Mutating a minibinder against a nickel superoxide dismutase

The target is a nickel superoxide dismutase from the Microgenomates group.

Target sequence: MNILRMVDGVFAPRIVWAHCDVPCGIYKRDAMETAAETVVKMVEKLINSPEVDEEDKQSPLNFHNNMTRYVVVKDQHAEICKREALILWTDFFKEEHIENYPDLHDKVWKITKLCSDCKREVNADKANELLKQVRVLGDILEASQKSAK

Starting binder sequence: NNDEERREIQEAINIAQTMIGDAVRRQRKVIRQGGSPENKRIVKALDYLIHPLAPLVMALQQMDRELQ

Predicted structure:
């Protein structure tokens, strides 16, 4: 067992989510995709938002506050996106779905690695790839729900 | 008393925000210069500076909220 996983488990909130109060069988792509879209938008703002106006004494403070917010929101939503993708992978997808989508595990793995990268980097290419792969997983989810009979 | 403690925590937040802002400003200038191997290494170095400051700021903000 990885020591980092052990430490995380010790400091994690009580396992209330293991006693799920959410209705079973309600799995949606929305939270995962909104989180990825937020990551893309924060990266765009980090790269492209207005520059410091050197003649305005408040401009550096405003810039620092904005960049900090964009970095924090990016970090948080990369984590949300990863968590939502993993919930689908562990709780909705079954062995029968792997028969129809034999690369499903690889797709989820790629999404989680892109989430980790987007958490650590200001990288537009990776943020856009994350959103693309998240939308593909969302399509697979919807297709799998429609064929559930 | 919370007043002195909050002031020091808010100063720590300001320091971290300034570091993030300055690092992002430098990083975006390098990104705009293009993707040479040298520029990619500089962007990565700035990522190493920026990334750990996000959870630090979150922790400091949580401490400040707990004193409100």
């Amino acid at each position: 067992m990885n020591i980092l996983r052990m430490v995380d488990g010790v400091f994690a909130p009580r396992i209330v989510w293991a006693h799920c109060d959410v209705p079973c069988g309600i799995y949606k792509r929305d939270a995962m995709e909104t989180a990825a879209e937020t990551v893309v938008k924060m990266v765009e703002k980090l790269i492209n938002s207005p520059e410091v106006d050197e003649e305005d004494k408040q401009s550096p403070l405003n810039f620092h506050n904005n960049m900090t917010r964009y970095v924090v929101v990016k970090d948080q939503h990369a984590e949300i996106c990863k968590r939502e993708a993993l919930i689908l992978w562990t709780d909705f997808f079954k062995e029968e779905h792997i028969e129809n989508y034999p690369d499903l595990h690889d797709k989820v793995w790629k999404i989680t690695k892109l989430c980790s990268d987007c958490k650590r980097e200001v990288n537009a290419d990776k943020a856009n790839e994350l959103l693309k792969q998240v939308r593909v997983l969302g399509d697979i989810l919807e297709a799998s729900q429609k064929s559930a009979k | 008393n919370n007043d002195e403690e909050r002031r020091e925590i808010q100063e720590a937040i300001n320091i971290a925000q300034t570091m993030i802002g300055d690092a992002v400003r430098r990083q975006r200038k390098v990104i705009r210069q293009g993707g040479s191997p040298e520029n990619k290494r500089i962007v990565k170095a700035l990522d190493y500076l920026i990334h750990p400051l996000a959870p630090l700021v979150m922790a400091l903000q949580q401490m400040d909220r707990e004193l409100q």

All structures and effects described here are computed, and none has been confirmed by experiment.

The first trial changes arginine 28 to leucine in the binder's first helix. The arginine hydrogen-bonds to the target backbone at Ile47 and Ser49, lies against Ile47 and Phe63, and forms a salt bridge with Glu51. Predicted recognition of the target is far poorer. No reliable binding arrangement emerges, probably because leucine cannot replace the polar interactions.

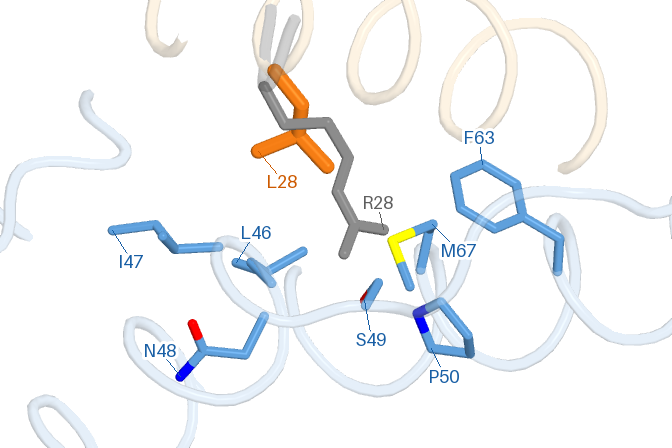
Arginine 28 to leucine near target Ile47, Ser49 and Phe63, with the old side chain gray, the new one orange and target residues blue. Here and below, any dashes link polar atoms that lie close in one sampled model; a bond that most other predictions lack is treated as absent in the text.

Trial 2 changes glutamine 17, which rests on target Thr68 from the first helix, to lysine. The variant is predicted to bind more strongly and becomes the parent sequence for subsequent mutations. Lysine keeps the Thr68 contact and adds a hydrogen bond to target Asn65, the likely source of the gain.

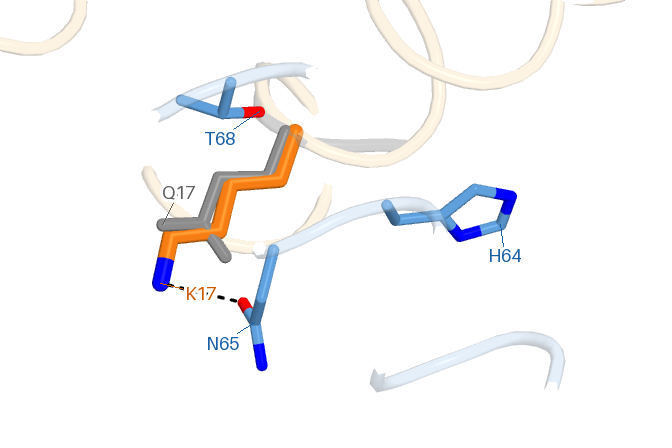
Glutamine 17 to lysine beside target Asn65 and Thr68.

In the second helix, alanine 54 sits against target Val72 and Asp75. Changing it to histidine makes the modelled binder hold much less tightly. The binder shifts, losing several contacts, and the histidine meets target Trp89, Val108 and Trp109. The original site apparently has too little room for the ring.

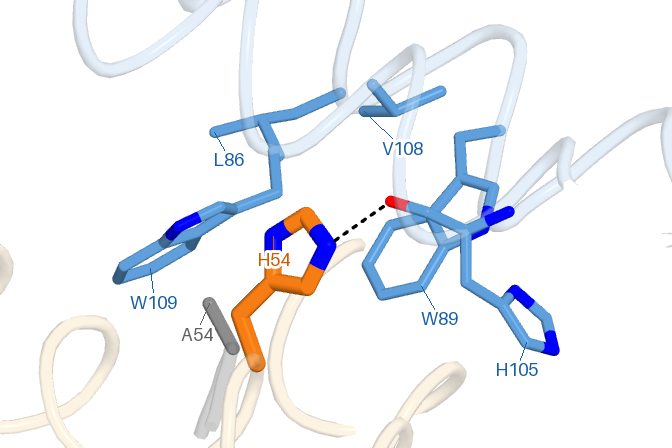
Alanine 54 to histidine near target Trp89, Val108 and Trp109, with the old binder laid onto the new pose.

Trial 4 changes arginine 28 to tyrosine, replacing the side chain that bonds to the target's backbone and Glu51. Predicted affinity falls sharply. The complex has no dependable arrangement, suggesting that a ring with one hydroxyl cannot imitate arginine's charged group and its several hydrogen-bond donors.

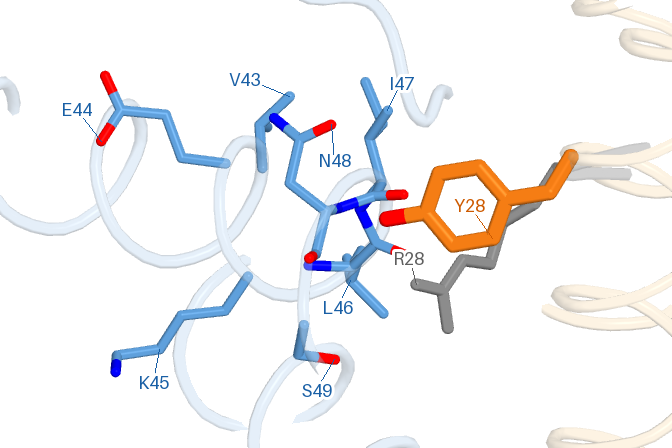
Arginine 28 to tyrosine near target Leu46, Ile47 and Ser49, with the variant laid onto the earlier pose.

Changing lysine 17 to methionine replaces the residue that touches target Asn65 and Thr68. The binder is expected to bind less tightly. Methionine still reaches Thr68 but makes no hydrogen bond to Asn65, which supports a role for lysine's amino group.

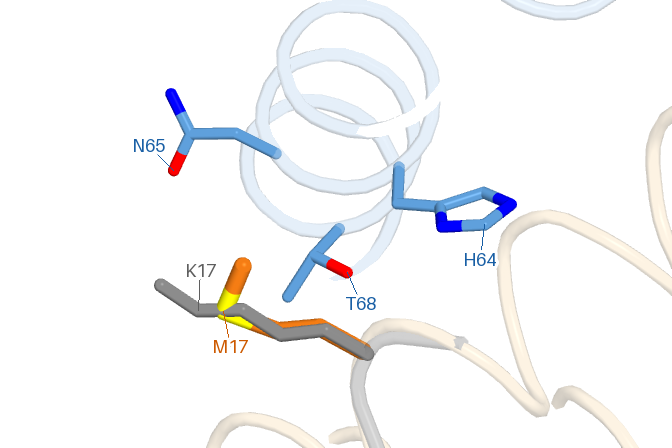
Lysine 17 to methionine beside target Asn65 and Thr68.

Trial 6 combines threonine 18 to serine with arginine 25 to tyrosine, both in the first helix. Thr18 contacts target His64, while Arg25 pairs with target Glu51 and Glu54 and lies against Val52 and Phe63. Predicted recognition is essentially intact, and the parent sequence stays. Serine only grazes His64, and tyrosine rests on Glu51 and Phe63. That packing, or new contacts made by binder Arg28, may offset the lost salt bridges.

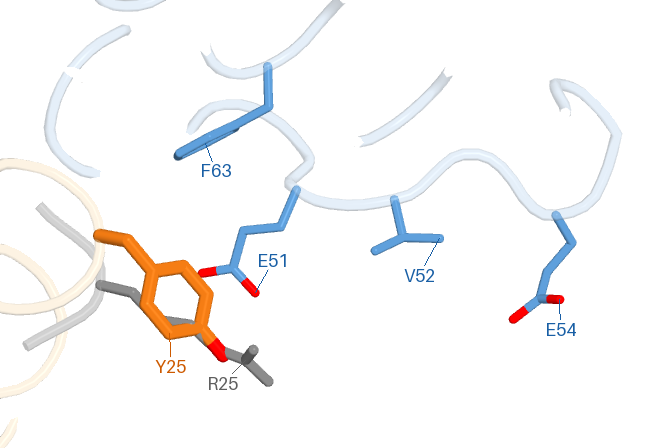
Arginine 25 to tyrosine among target Glu51, Val52, Glu54 and Phe63.

Next, lysine 17, the partner of target Asn65 and Thr68, is changed to leucine. The variant is predicted to bind far more weakly than the parent sequence. Leucine settles against target His64 and Asn65, the binder shifts, and its Arg25 loses the salt bridge to Glu54. Besides lacking a donor, the branched side chain may fit less well than flexible methionine.

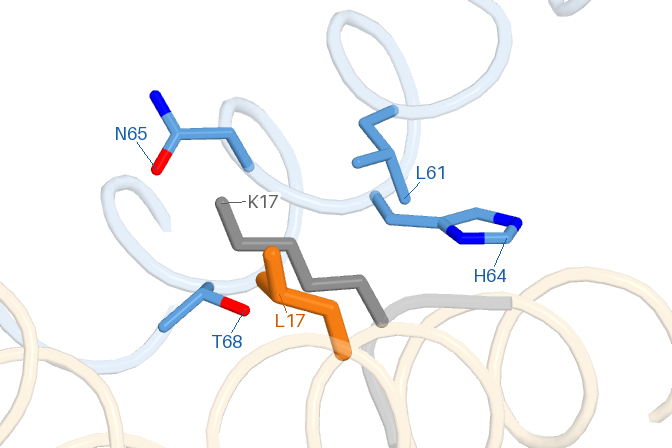
Lysine 17 to leucine near target His64, Asn65 and Thr68.

Arginine 32, in the first helix, hydrogen-bonds to the backbone of target Ile47 and pairs with Glu51. Changing it to tyrosine greatly loosens predicted binding. No convincing placement is found, so this second arginine probably helps fasten the binder to the same stretch of target as Arg28.

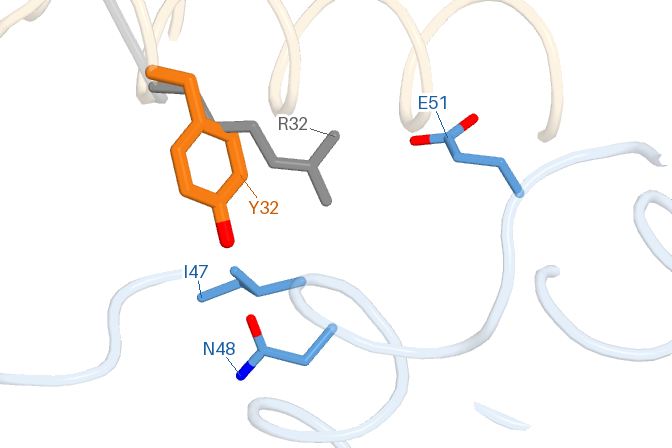
Arginine 32 to tyrosine near target Ile47 and Glu51, with the variant laid onto the earlier pose.

Trial 9 changes arginine 28 to lysine, keeping a positive charge at the position that engages target Leu46, Ile47, Ser49, Glu51 and Phe63. Computed affinity is greatly weakened. Lysine bonds only to Ser49, and binder Arg32 loses its hydrogen bond to Ile47. Charge alone seems insufficient: arginine's flat guanidinium group can bridge several acceptors at once.

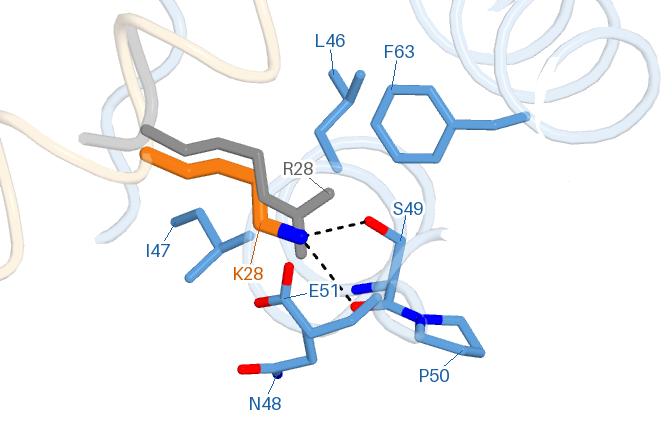
Arginine 28 to lysine near target Ile47, Ser49, Glu51 and Phe63.

Aspartate 47, in the second helix, hydrogen-bonds to the backbone of target Val122 and touches Glu121 despite their like charges. Changing it to lysine is expected to leave the binder less tightly bound. Lysine touches Glu121 without forming a salt bridge. The Val122 bond disappears, as do both interactions of binder Arg32, and these losses may outweigh the few contacts gained elsewhere.

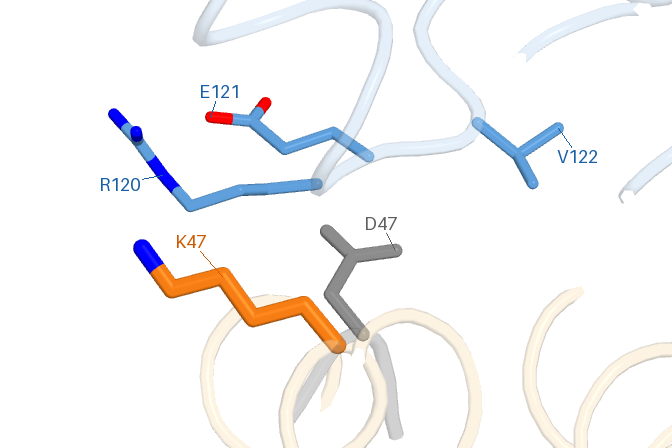
Aspartate 47 to lysine beside target Glu121 and Val122.

Trial 11 pairs valine 24 to isoleucine with arginine 25 to leucine. Val24, in the first helix, touches target Leu46 and Met67, and Arg25 contacts Glu51, Val52, Glu54 and Phe63. Modelled recognition is about the same, and neither mutation is kept. Isoleucine preserves valine's contacts and leucine lies against Glu51 and Phe63, so nonpolar packing appears adequate here.

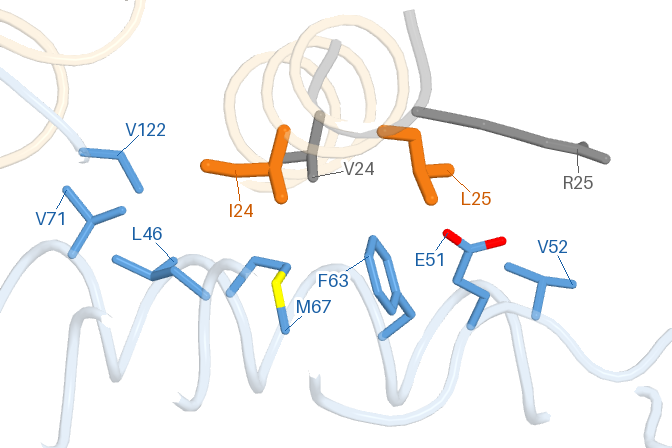
Valine 24 to isoleucine and arginine 25 to leucine near target Leu46, Glu51, Phe63 and Met67.

Changing aspartate 47 to asparagine removes the charge beside target Glu121 and Val122 with little change in shape. The variant is predicted to bind less strongly than the parent sequence. Asparagine retains both the Glu121 contact and the Val122 hydrogen bond, so the contacts do not explain the decline.

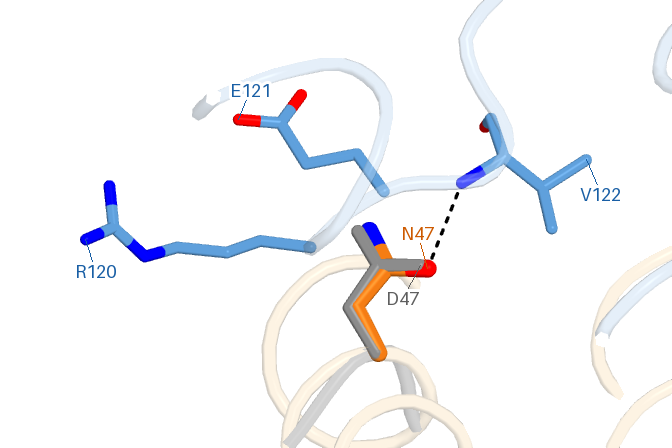
Aspartate 47 to asparagine beside target Glu121 and Val122.

Trial 13 changes arginine 32 to aspartate, reversing the charge that faces target Ile47 and Glu51. The modelled binder holds on far less tightly. It shifts, and the aspartate finds no lasting partner. This short, acidic side chain cannot donate the backbone hydrogen bond and would probably repel Glu51.

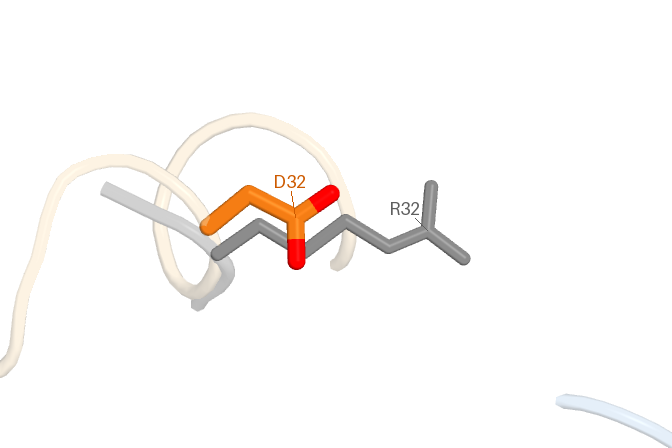
Arginine 32 to aspartate, with the old binder laid onto the new pose and no target residue close enough to draw.

Glycine 21, in the first helix, only brushes target Phe63, His64 and Met67. Changing it to alanine weakens predicted affinity. The methyl group presses on all three, while binder Asp22 loses its hydrogen bond to His64. Alanine usually stabilizes a helix, but here it may obstruct a close approach to the target.

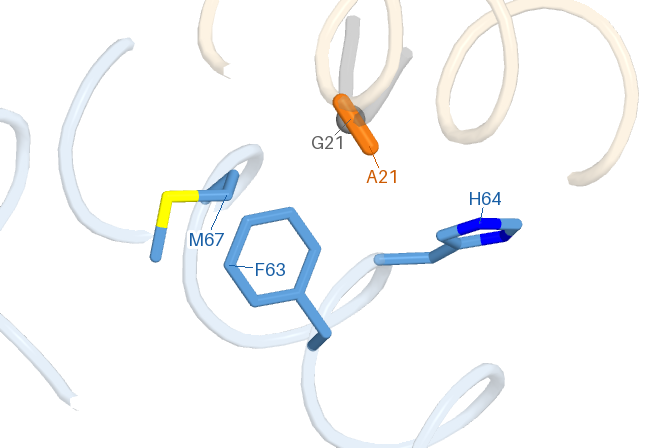
Glycine 21 to alanine against target Phe63, His64 and Met67.

Trial 15 changes valine 57, which meets target Thr68 from the second helix, to isoleucine. Binding is expected to be about as tight as before, and valine stays. Isoleucine makes the same contact, so its extra carbon seems to add little.

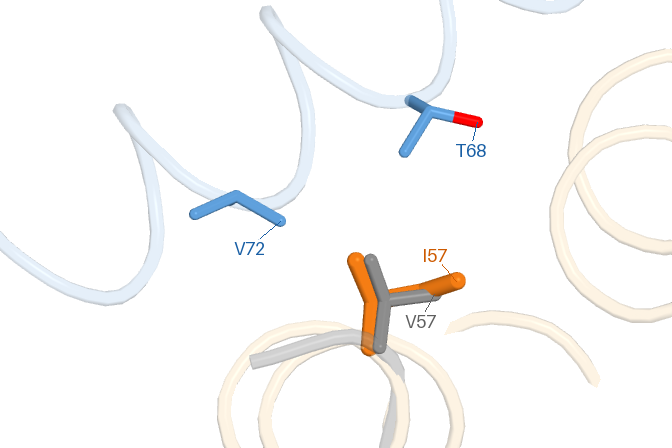
Valine 57 to isoleucine near target Thr68 and Val72.

Trial 16 combines arginine 26 to glutamate in the first helix with tyrosine 48 to aspartate in the second. Neither original residue consistently touches the target. Predicted recognition is better, and both mutations enter the parent sequence. The new residues make no regular contact either, although binder Arg28 gains a hydrogen bond to the backbone of target Lys45. The effect may be indirect, and it cannot be assigned to either mutation alone.

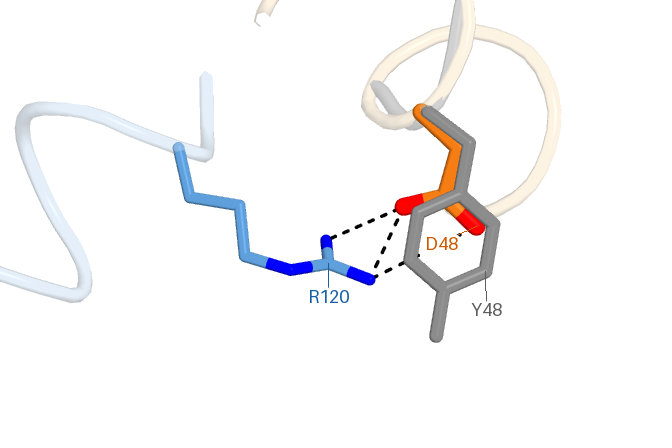
Tyrosine 48 to aspartate near target Arg120.

Proline 55, in the second helix, makes only glancing contact with target Asp75 and is now changed to arginine. The variant is predicted to bind more strongly and becomes the parent sequence. Arginine forms a salt bridge with Asp75, which apparently outweighs the nearby positive charge of target Lys119 and some lost packing by binder Ile20 and Ala54. Removing proline may also steady the helix.

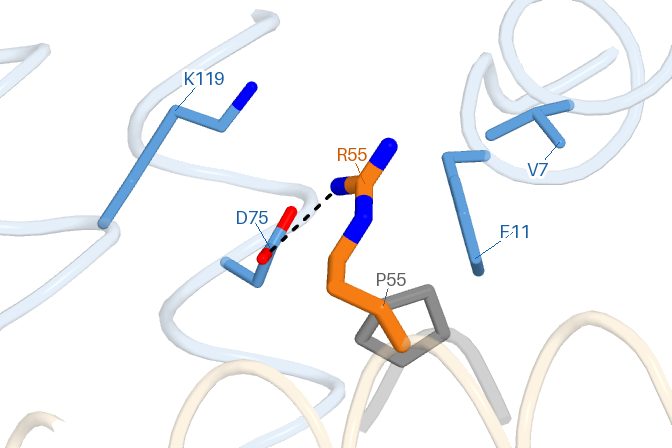
Proline 55 to arginine near target Asp75 and Lys119.

Trial 18 changes arginine 25 to leucine on its own, replacing the partner of target Glu51, Val52, Glu54 and Phe63. The modelled binder holds about as tightly as before, and arginine is retained. Leucine again rests on Glu51 and Phe63, suggesting that the salt bridges at this position are dispensable when packing remains.

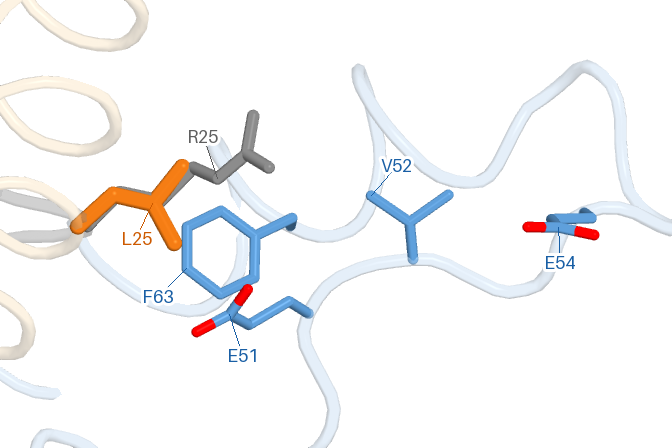
Arginine 25 to leucine among target Glu51, Val52, Glu54 and Phe63.

The best design carries glutamine 17 to lysine, arginine 26 to glutamate, tyrosine 48 to aspartate and proline 55 to arginine. Its interface is modelled with confidence, and its predicted binding is far better than that of the starting binder.

Final binder sequence: NNDEERREIQEAINIAKTMIGDAVREQRKVIRQGGSPENKRIVKALDDLIHPLARLVMALQQMDRELQ

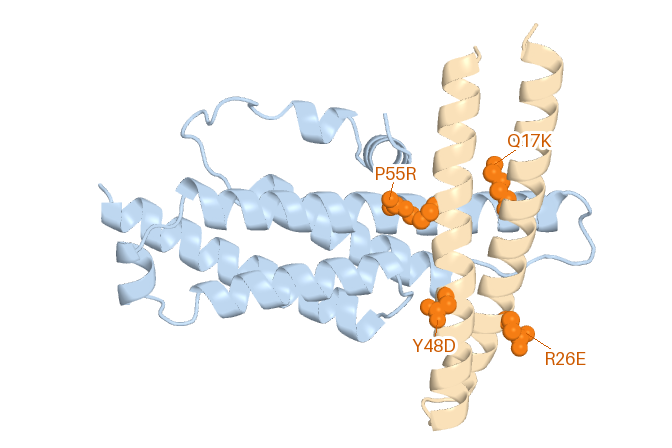
The final complex, with the target pale blue, the binder pale orange and the side chains that differ from the start as orange spheres.

Against this target, the predictions favor arginines at binder positions 28 and 32, which engage target Glu51 and the backbone around Ile47. Every replacement tried at either position is very costly, even lysine at 28. They also favor lysine at 17, where it can hydrogen-bond to target Asn65, and arginine at 55, opposite target Asp75. Aspartate is preferred at 47 despite the neighboring target Glu121, and Glu26 and Asp48 are supported as a pair.

Nonpolar binder residues at 20, 24, 50, 57 and 58 cover target Leu46, Met67, Thr68, Val71 and Val72, with no sign of a gain from the isoleucines tried at 24 and 57. Position 25 accepts arginine, leucine or tyrosine, each of which reaches target Phe63. The predictions argue against a nonpolar side chain at 17 and against added bulk where the helices lie close to the target, favoring glycine at 21 and alanine at 54.